Biochemist: The target is a 2'-5' RNA ligase superfamily protein from Microbacterium.

Target sequence: MPSSSSPDRYCVVALLASMEVGDRVDRRVWPAHVTLASNFCTEASVADLVEILREVPADQPVTFRVGGTAMFGQQQDIAVRLVESSRADHLHGVLVDRLHQLPGFAADEPAFWGEGFRAHLTLGPVVDAAEGEILRSTRIGIARIDGAEAELVAALEIG

Starting minibinder: SKEEDERTIAGVKNFGYAAMKMKLSEEEKKEIYDFLLSILEKAGGKQNFAAMKYLLPFREPVD

Structural biologist: All structures and binding effects here are computed rather than measured, and may be mistaken.

Biochemist: What do the binder mutations Gly16Thr and Phe49Ile do?

Structural biologist: Gly16, in helix 1, has no stable target contact, while Phe49, in helix 3, rests against the target's Thr69, Met71 and Ala79. The pair gives a predicted gain and becomes the working design. Ile49 retains Thr69 and Met71, Thr16 reaches target Pro125, and binder Lys29 settles against target Arg28. The added packing may help, though neither mutation can be credited alone.

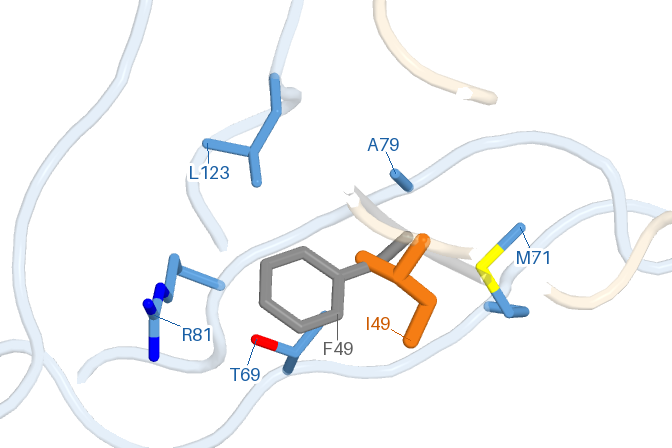
Phe49Ile, with the old side chain gray, the new one orange, and target residues including Thr69, Met71 and Ala79 blue. The close-ups each come from a single predicted structure, whose polar contacts are dashed; some don't hold up in repeat predictions, and the text doesn't count them.

Biochemist: What about Leu56Ile with Arg59Ile?

Structural biologist: Leu56, in helix 3, leans on target Arg28. Arg59, in the following loop, makes a backbone hydrogen bond to Arg28, lies against target Asp77 and Ile78, and forms a salt bridge with Asp77. The predicted loss is large, with no reliable binding pose. Isoleucine cannot supply that charge pair, which may be part of the cause.

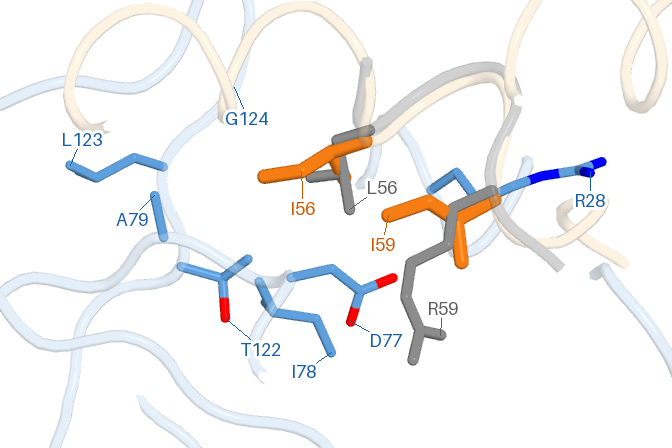
Leu56Ile and Arg59Ile overlaid on the earlier pose, near target Arg28, Asp77 and Ile78.

Biochemist: And Lys53Thr with Tyr54Phe?

Structural biologist: Both sit in helix 3. Lys53 runs along target Leu123 and Gly124 and pairs with Asp128, while Tyr54 touches target Pro125. This variant is predicted to be deleterious. The new residues keep the packing, but the salt bridge goes, and binder Thr16 and Tyr17 lose their packing against Pro125. The mutations may disturb how helices 1 and 3 together hold this target loop.

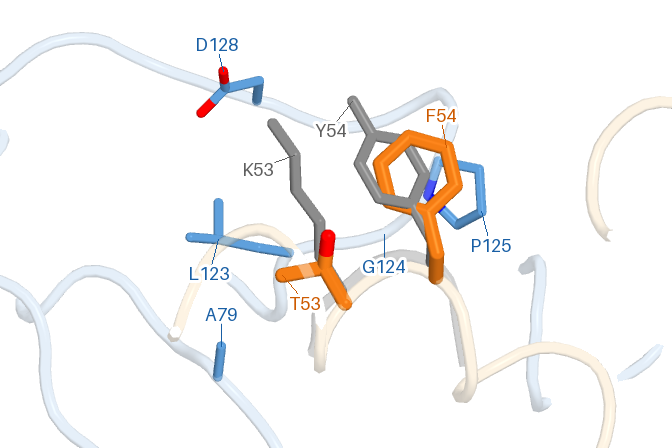
Lys53Thr and Tyr54Phe beside target Leu123, Gly124, Pro125 and Asp128.

Biochemist: How do Lys46Arg and Lys53Asn fare?

Structural biologist: Lys46 is a loop residue without a steady partner, and Lys53 meets target Leu123, Gly124 and Asp128. There is a large predicted loss, and the binder cannot be placed with confidence. Asparagine is a poor helix former and might unsettle helix 3, although Arg46 could contribute.

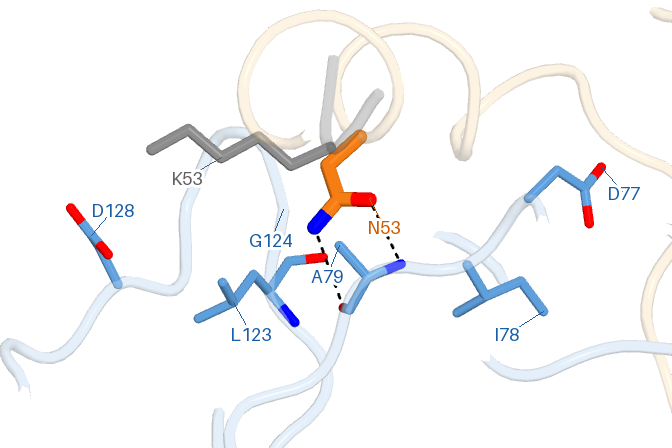
Lys53Asn near target Leu123, Gly124 and Asp128.

Biochemist: What happens with Met20Leu and Pro57Leu?

Structural biologist: Met20, in helix 1, touches target Pro125, and Pro57, in helix 3, nestles against target Val29 and Pro125. Changing both is predicted to be strongly deleterious, leaving no dependable pose. Leucine may be too bulky for the space that proline's compact ring fills.

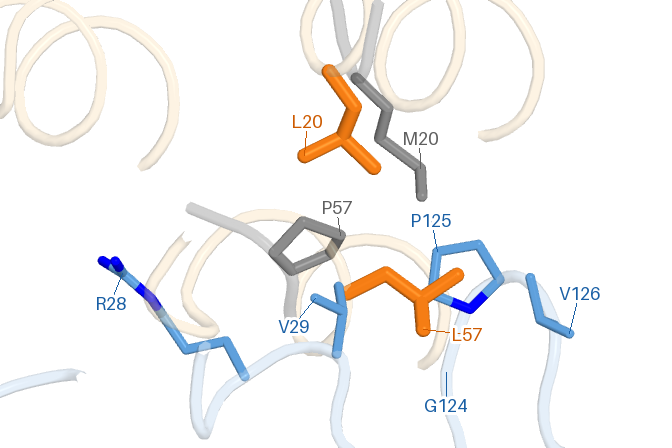
Met20Leu and Pro57Leu overlaid on the earlier pose, near target Val29 and Pro125.

Biochemist: And Ile49Pro with Asp63Ile?

Structural biologist: Ile49 contacts target Thr69 and Met71. The binder's terminal Asp63, salt-bridged to target Arg9 and Arg27 in the starting model, only grazes target Gln74 in the working design. The pair is predicted to be beneficial, and both mutations carry forward. Pro49 keeps the same partners, and Ile63 lies against target Asp108. Proline may suit the beginning of helix 3, and removing a negative charge near Asp108 could also help.

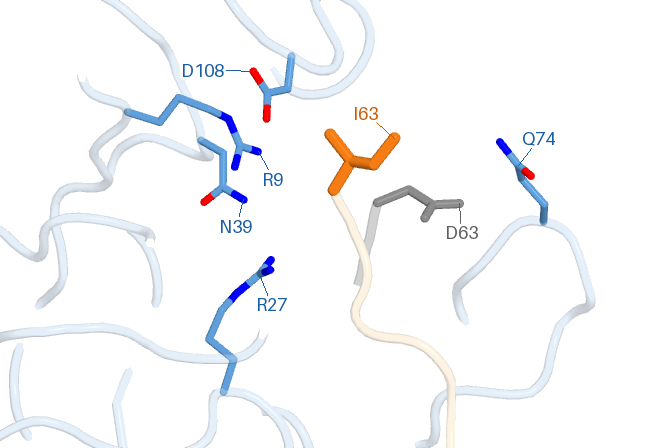
Asp63Ile among target Arg9, Arg27, Gln74 and Asp108.

Biochemist: What do Tyr54Glu and Pro57Arg do?

Structural biologist: Both original residues touch target Pro125, and Pro57 also meets target Val29. The result is a large predicted loss, without a credible pose. Burying charges against these nonpolar side chains is probably costly.

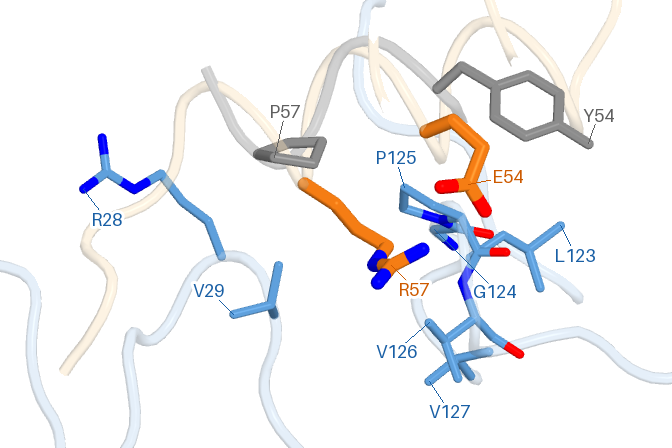
Tyr54Glu and Pro57Arg overlaid on the earlier pose, near target Arg28, Val29 and Pro125.

Biochemist: How about Pro57Gln with Arg59Asn?

Structural biologist: Pro57 fits against target Val29 and Pro125, while Arg59 engages target Arg28, Asp77 and Ile78. This variant is predicted to be strongly deleterious, and its placement is uncertain. Glutamine puts a polar group at a nonpolar contact, and asparagine lacks arginine's reach and charge, so either could be responsible.

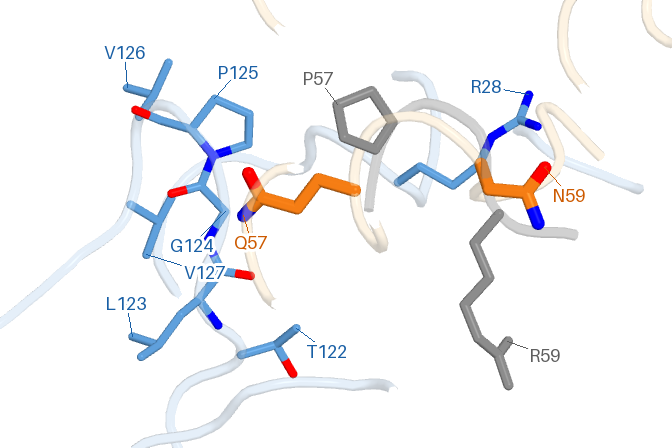
Pro57Gln and Arg59Asn overlaid on the earlier pose, near target Arg28 and Pro125.

Biochemist: And Lys53Ala with Leu56Gln?

Structural biologist: Lys53 has its salt bridge to target Asp128 and its packing with Leu123 and Gly124; Leu56 rests on target Arg28. The pair is predicted to be neutral, so the working design stays. Ala53 keeps the packing, and Gln56 hydrogen-bonds to the Arg28 backbone. Binder Arg59 shifts its packing from target Asp77 to Arg28, binder Lys29 stops resting on Arg28, and binder Tyr33 loses its hydrogen bond to Asp77. The Asp128 salt bridge looks dispensable, unless the new contacts compensate.

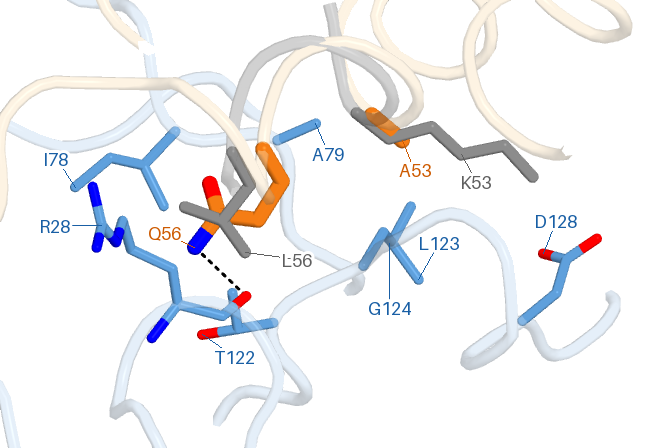
Lys53Ala and Leu56Gln beside target Arg28, Leu123, Gly124 and Asp128.

Biochemist: What comes of Tyr17Phe and Tyr54Leu?

Structural biologist: Both tyrosines lie against target Pro125, and Tyr17, in helix 1, also hydrogen-bonds to its backbone. A large predicted loss follows, with no trustworthy pose. Phe17 lacks the bonding hydroxyl, and Leu54 lacks the aromatic face that often suits a proline ring. Either could matter.

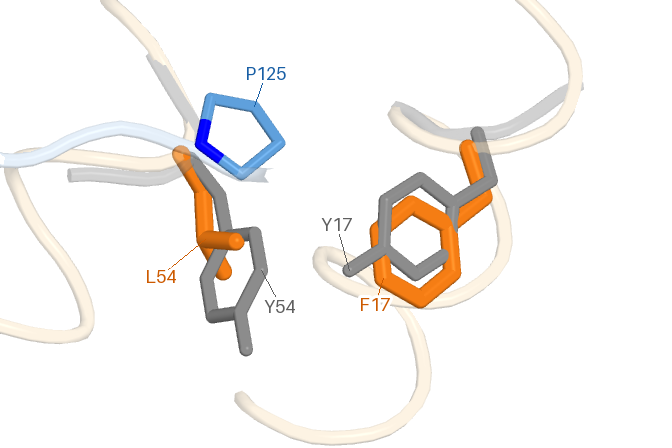
Tyr17Phe and Tyr54Leu overlaid on the earlier pose, around target Pro125.

Biochemist: And Tyr17Leu with Lys53Ala?

Structural biologist: Tyr17 holds target Pro125 by packing and a hydrogen bond, and Lys53 spans target Leu123, Gly124 and Asp128. Predicted binding is essentially unchanged, and the variant is not kept. Leu17 only brushes Pro125, while Ala53 still meets Leu123 and Gly124. Since the hydrogen bond can go here, Tyr54Leu seems the likelier cause of the previous loss.

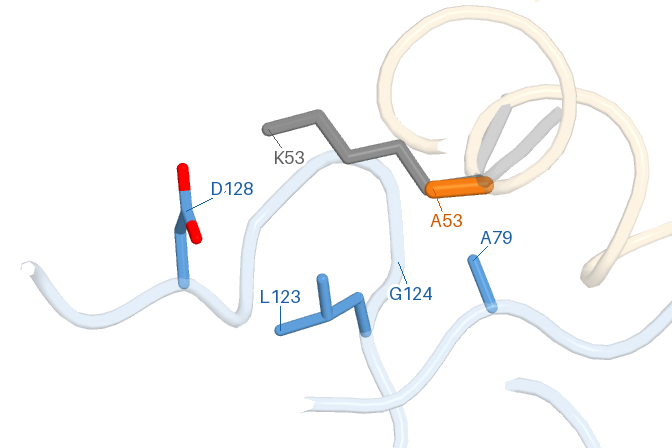
Lys53Ala near target Ala79, Leu123, Gly124 and Asp128.

Biochemist: What about Tyr54Phe with Leu56Val?

Structural biologist: Tyr54 contacts target Pro125, and Leu56 contacts target Arg28. Together the mutations are predicted to be strongly deleterious. Both contacts survive, and only binder Arg59's packing against target Asp77 disappears, so the contacts explain little. The tyrosine hydroxyl may matter, or valine, which branches close to the backbone, may fit the helix poorly.

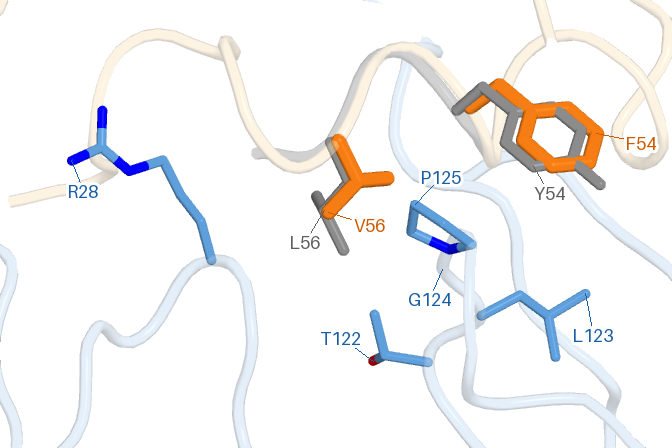
Tyr54Phe and Leu56Val beside target Arg28 and Pro125.

Biochemist: How do Pro49Met and Pro57Gln fare?

Structural biologist: Pro49 sits on target Thr69 and Met71, and Pro57 on target Val29 and Pro125. The predicted loss is large, and no clear pose emerges. Position 49 accepts several nonpolar residues, whereas every variant replacing Pro57 fares badly, so I suspect Pro57Gln.

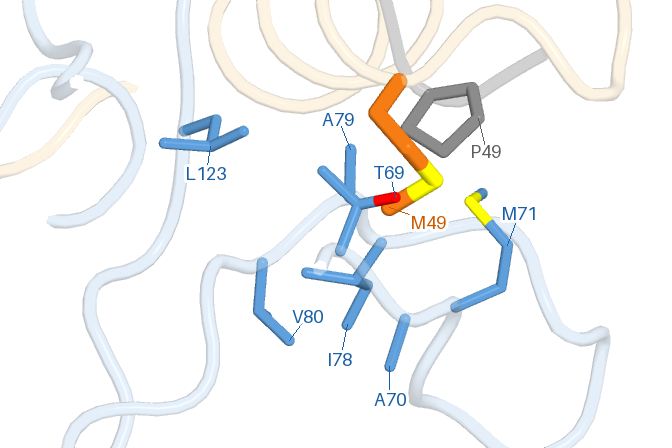
Pro49Met overlaid on the earlier pose, near target Thr69, Met71 and Ala79.

Biochemist: And Gly45Leu with Lys46Asn?

Structural biologist: Both are in the loop before helix 3. Gly45 has no stable target contact, and Lys46 only skims target Met71 and Gln75. This brings a predicted gain, and both mutations join the working design. Leu45 finds no steady partner and Asn46 just grazes target Gln76, but binder Gln47 now hydrogen-bonds to the Gln76 backbone. The benefit may be indirect, through a reshaped loop.

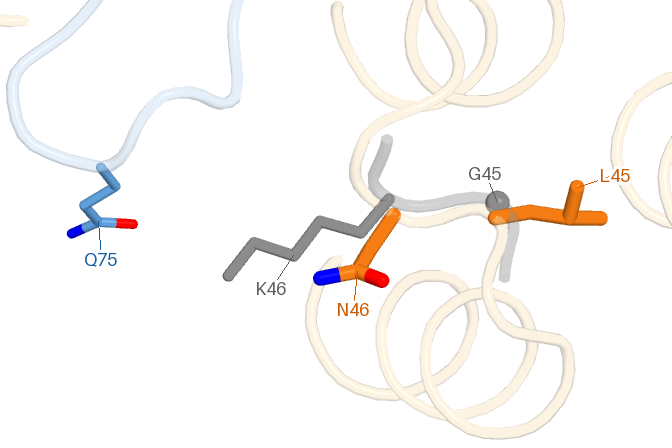
Gly45Leu and Lys46Asn near target Gln75.

Biochemist: What do Pro49Val and Ile63Thr do?

Structural biologist: Pro49 contacts target Thr69 and Met71, while Ile63 now only brushes target Arg9 and Asp108. The variant is predicted to be neutral and is not carried forward. Val49 adds target Ala79 to its partners, and Thr63 remains marginal. Reaching Ala79, as Phe49 also does, seems to offer little.

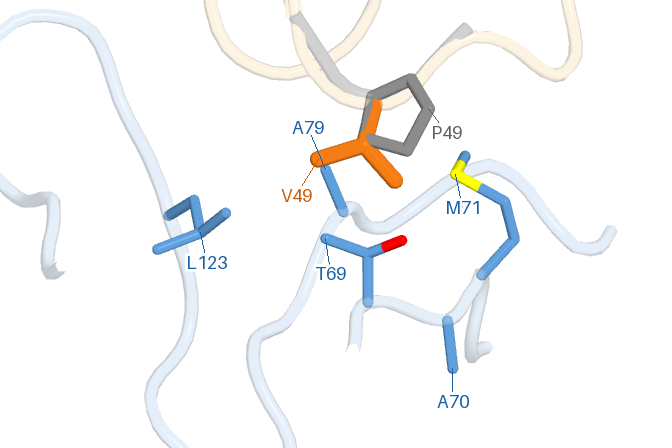
Pro49Val beside target Thr69, Met71 and Ala79.

Biochemist: And Asn46Lys with Lys53Ile?

Structural biologist: Asn46 lightly touches target Gln76, and Lys53 meets target Leu123, Gly124 and Asp128. The outcome is a large predicted loss, with no reliable pose. Restoring Lys46 may undo the loop's benefit, but earlier working designs tolerate it, which points toward Ile53. Isoleucine, like threonine and asparagine, branches nearer the backbone than lysine and may fit this helical site less well than lysine or alanine.

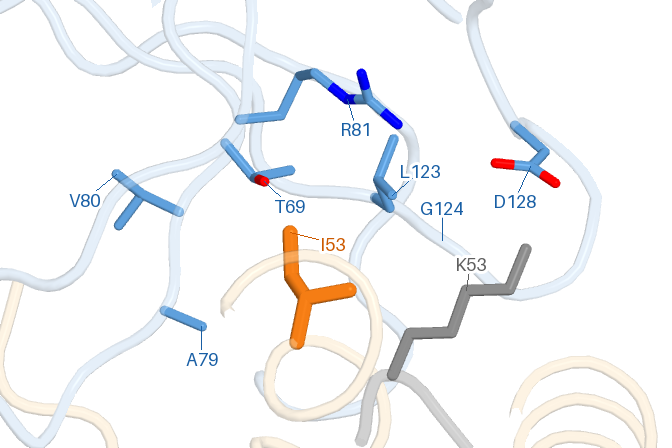
Lys53Ile near target Ala79, Leu123, Gly124 and Asp128.

Biochemist: Which design ranks highest overall?

Structural biologist: The one carrying Gly16Thr, Gly45Leu, Lys46Asn, Phe49Pro and Asp63Ile. It shows a large predicted gain over the start, with a confidently modelled interface.

Its sequence: SKEEDERTIAGVKNFTYAAMKMKLSEEEKKEIYDFLLSILEKAGLNQNPAAMKYLLPFREPVI

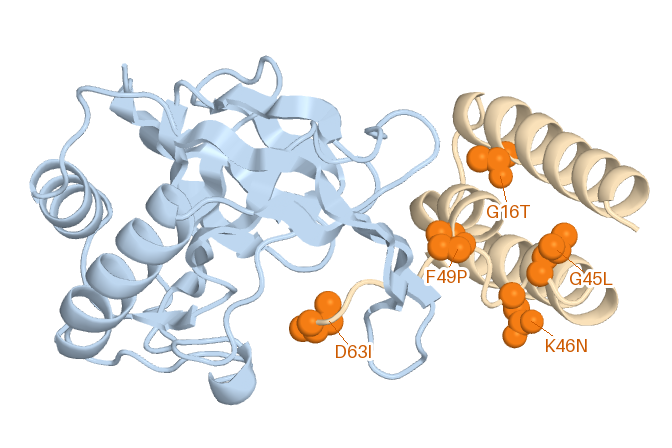
The final complex, with the target pale blue, the binder pale orange, and side chains differing from the start as orange spheres.

Biochemist: So what does this target want from a binder?

Structural biologist: Because the mutations come in pairs, individual preferences are inferences. The predictions favor surrounding target Pro125 with binder Thr16, Tyr17, Met20, Tyr54 and Pro57, especially the aromatic tyrosine at 54 and the compact proline at 57. They also favor a long, positive Arg59 against target Asp77, and leucine or glutamine at 56 beside target Arg28. Binder position 53 suits lysine or alanine, and 49 a small nonpolar residue such as proline or valine against target Thr69 and Met71. A loop that lets binder Gln47 reach the target backbone appears helpful.

The predictions argue against replacing binder Tyr54, Pro57 or Arg59, placing charges against target Pro125, and using threonine, asparagine or isoleucine at binder position 53, or valine or isoleucine at 56.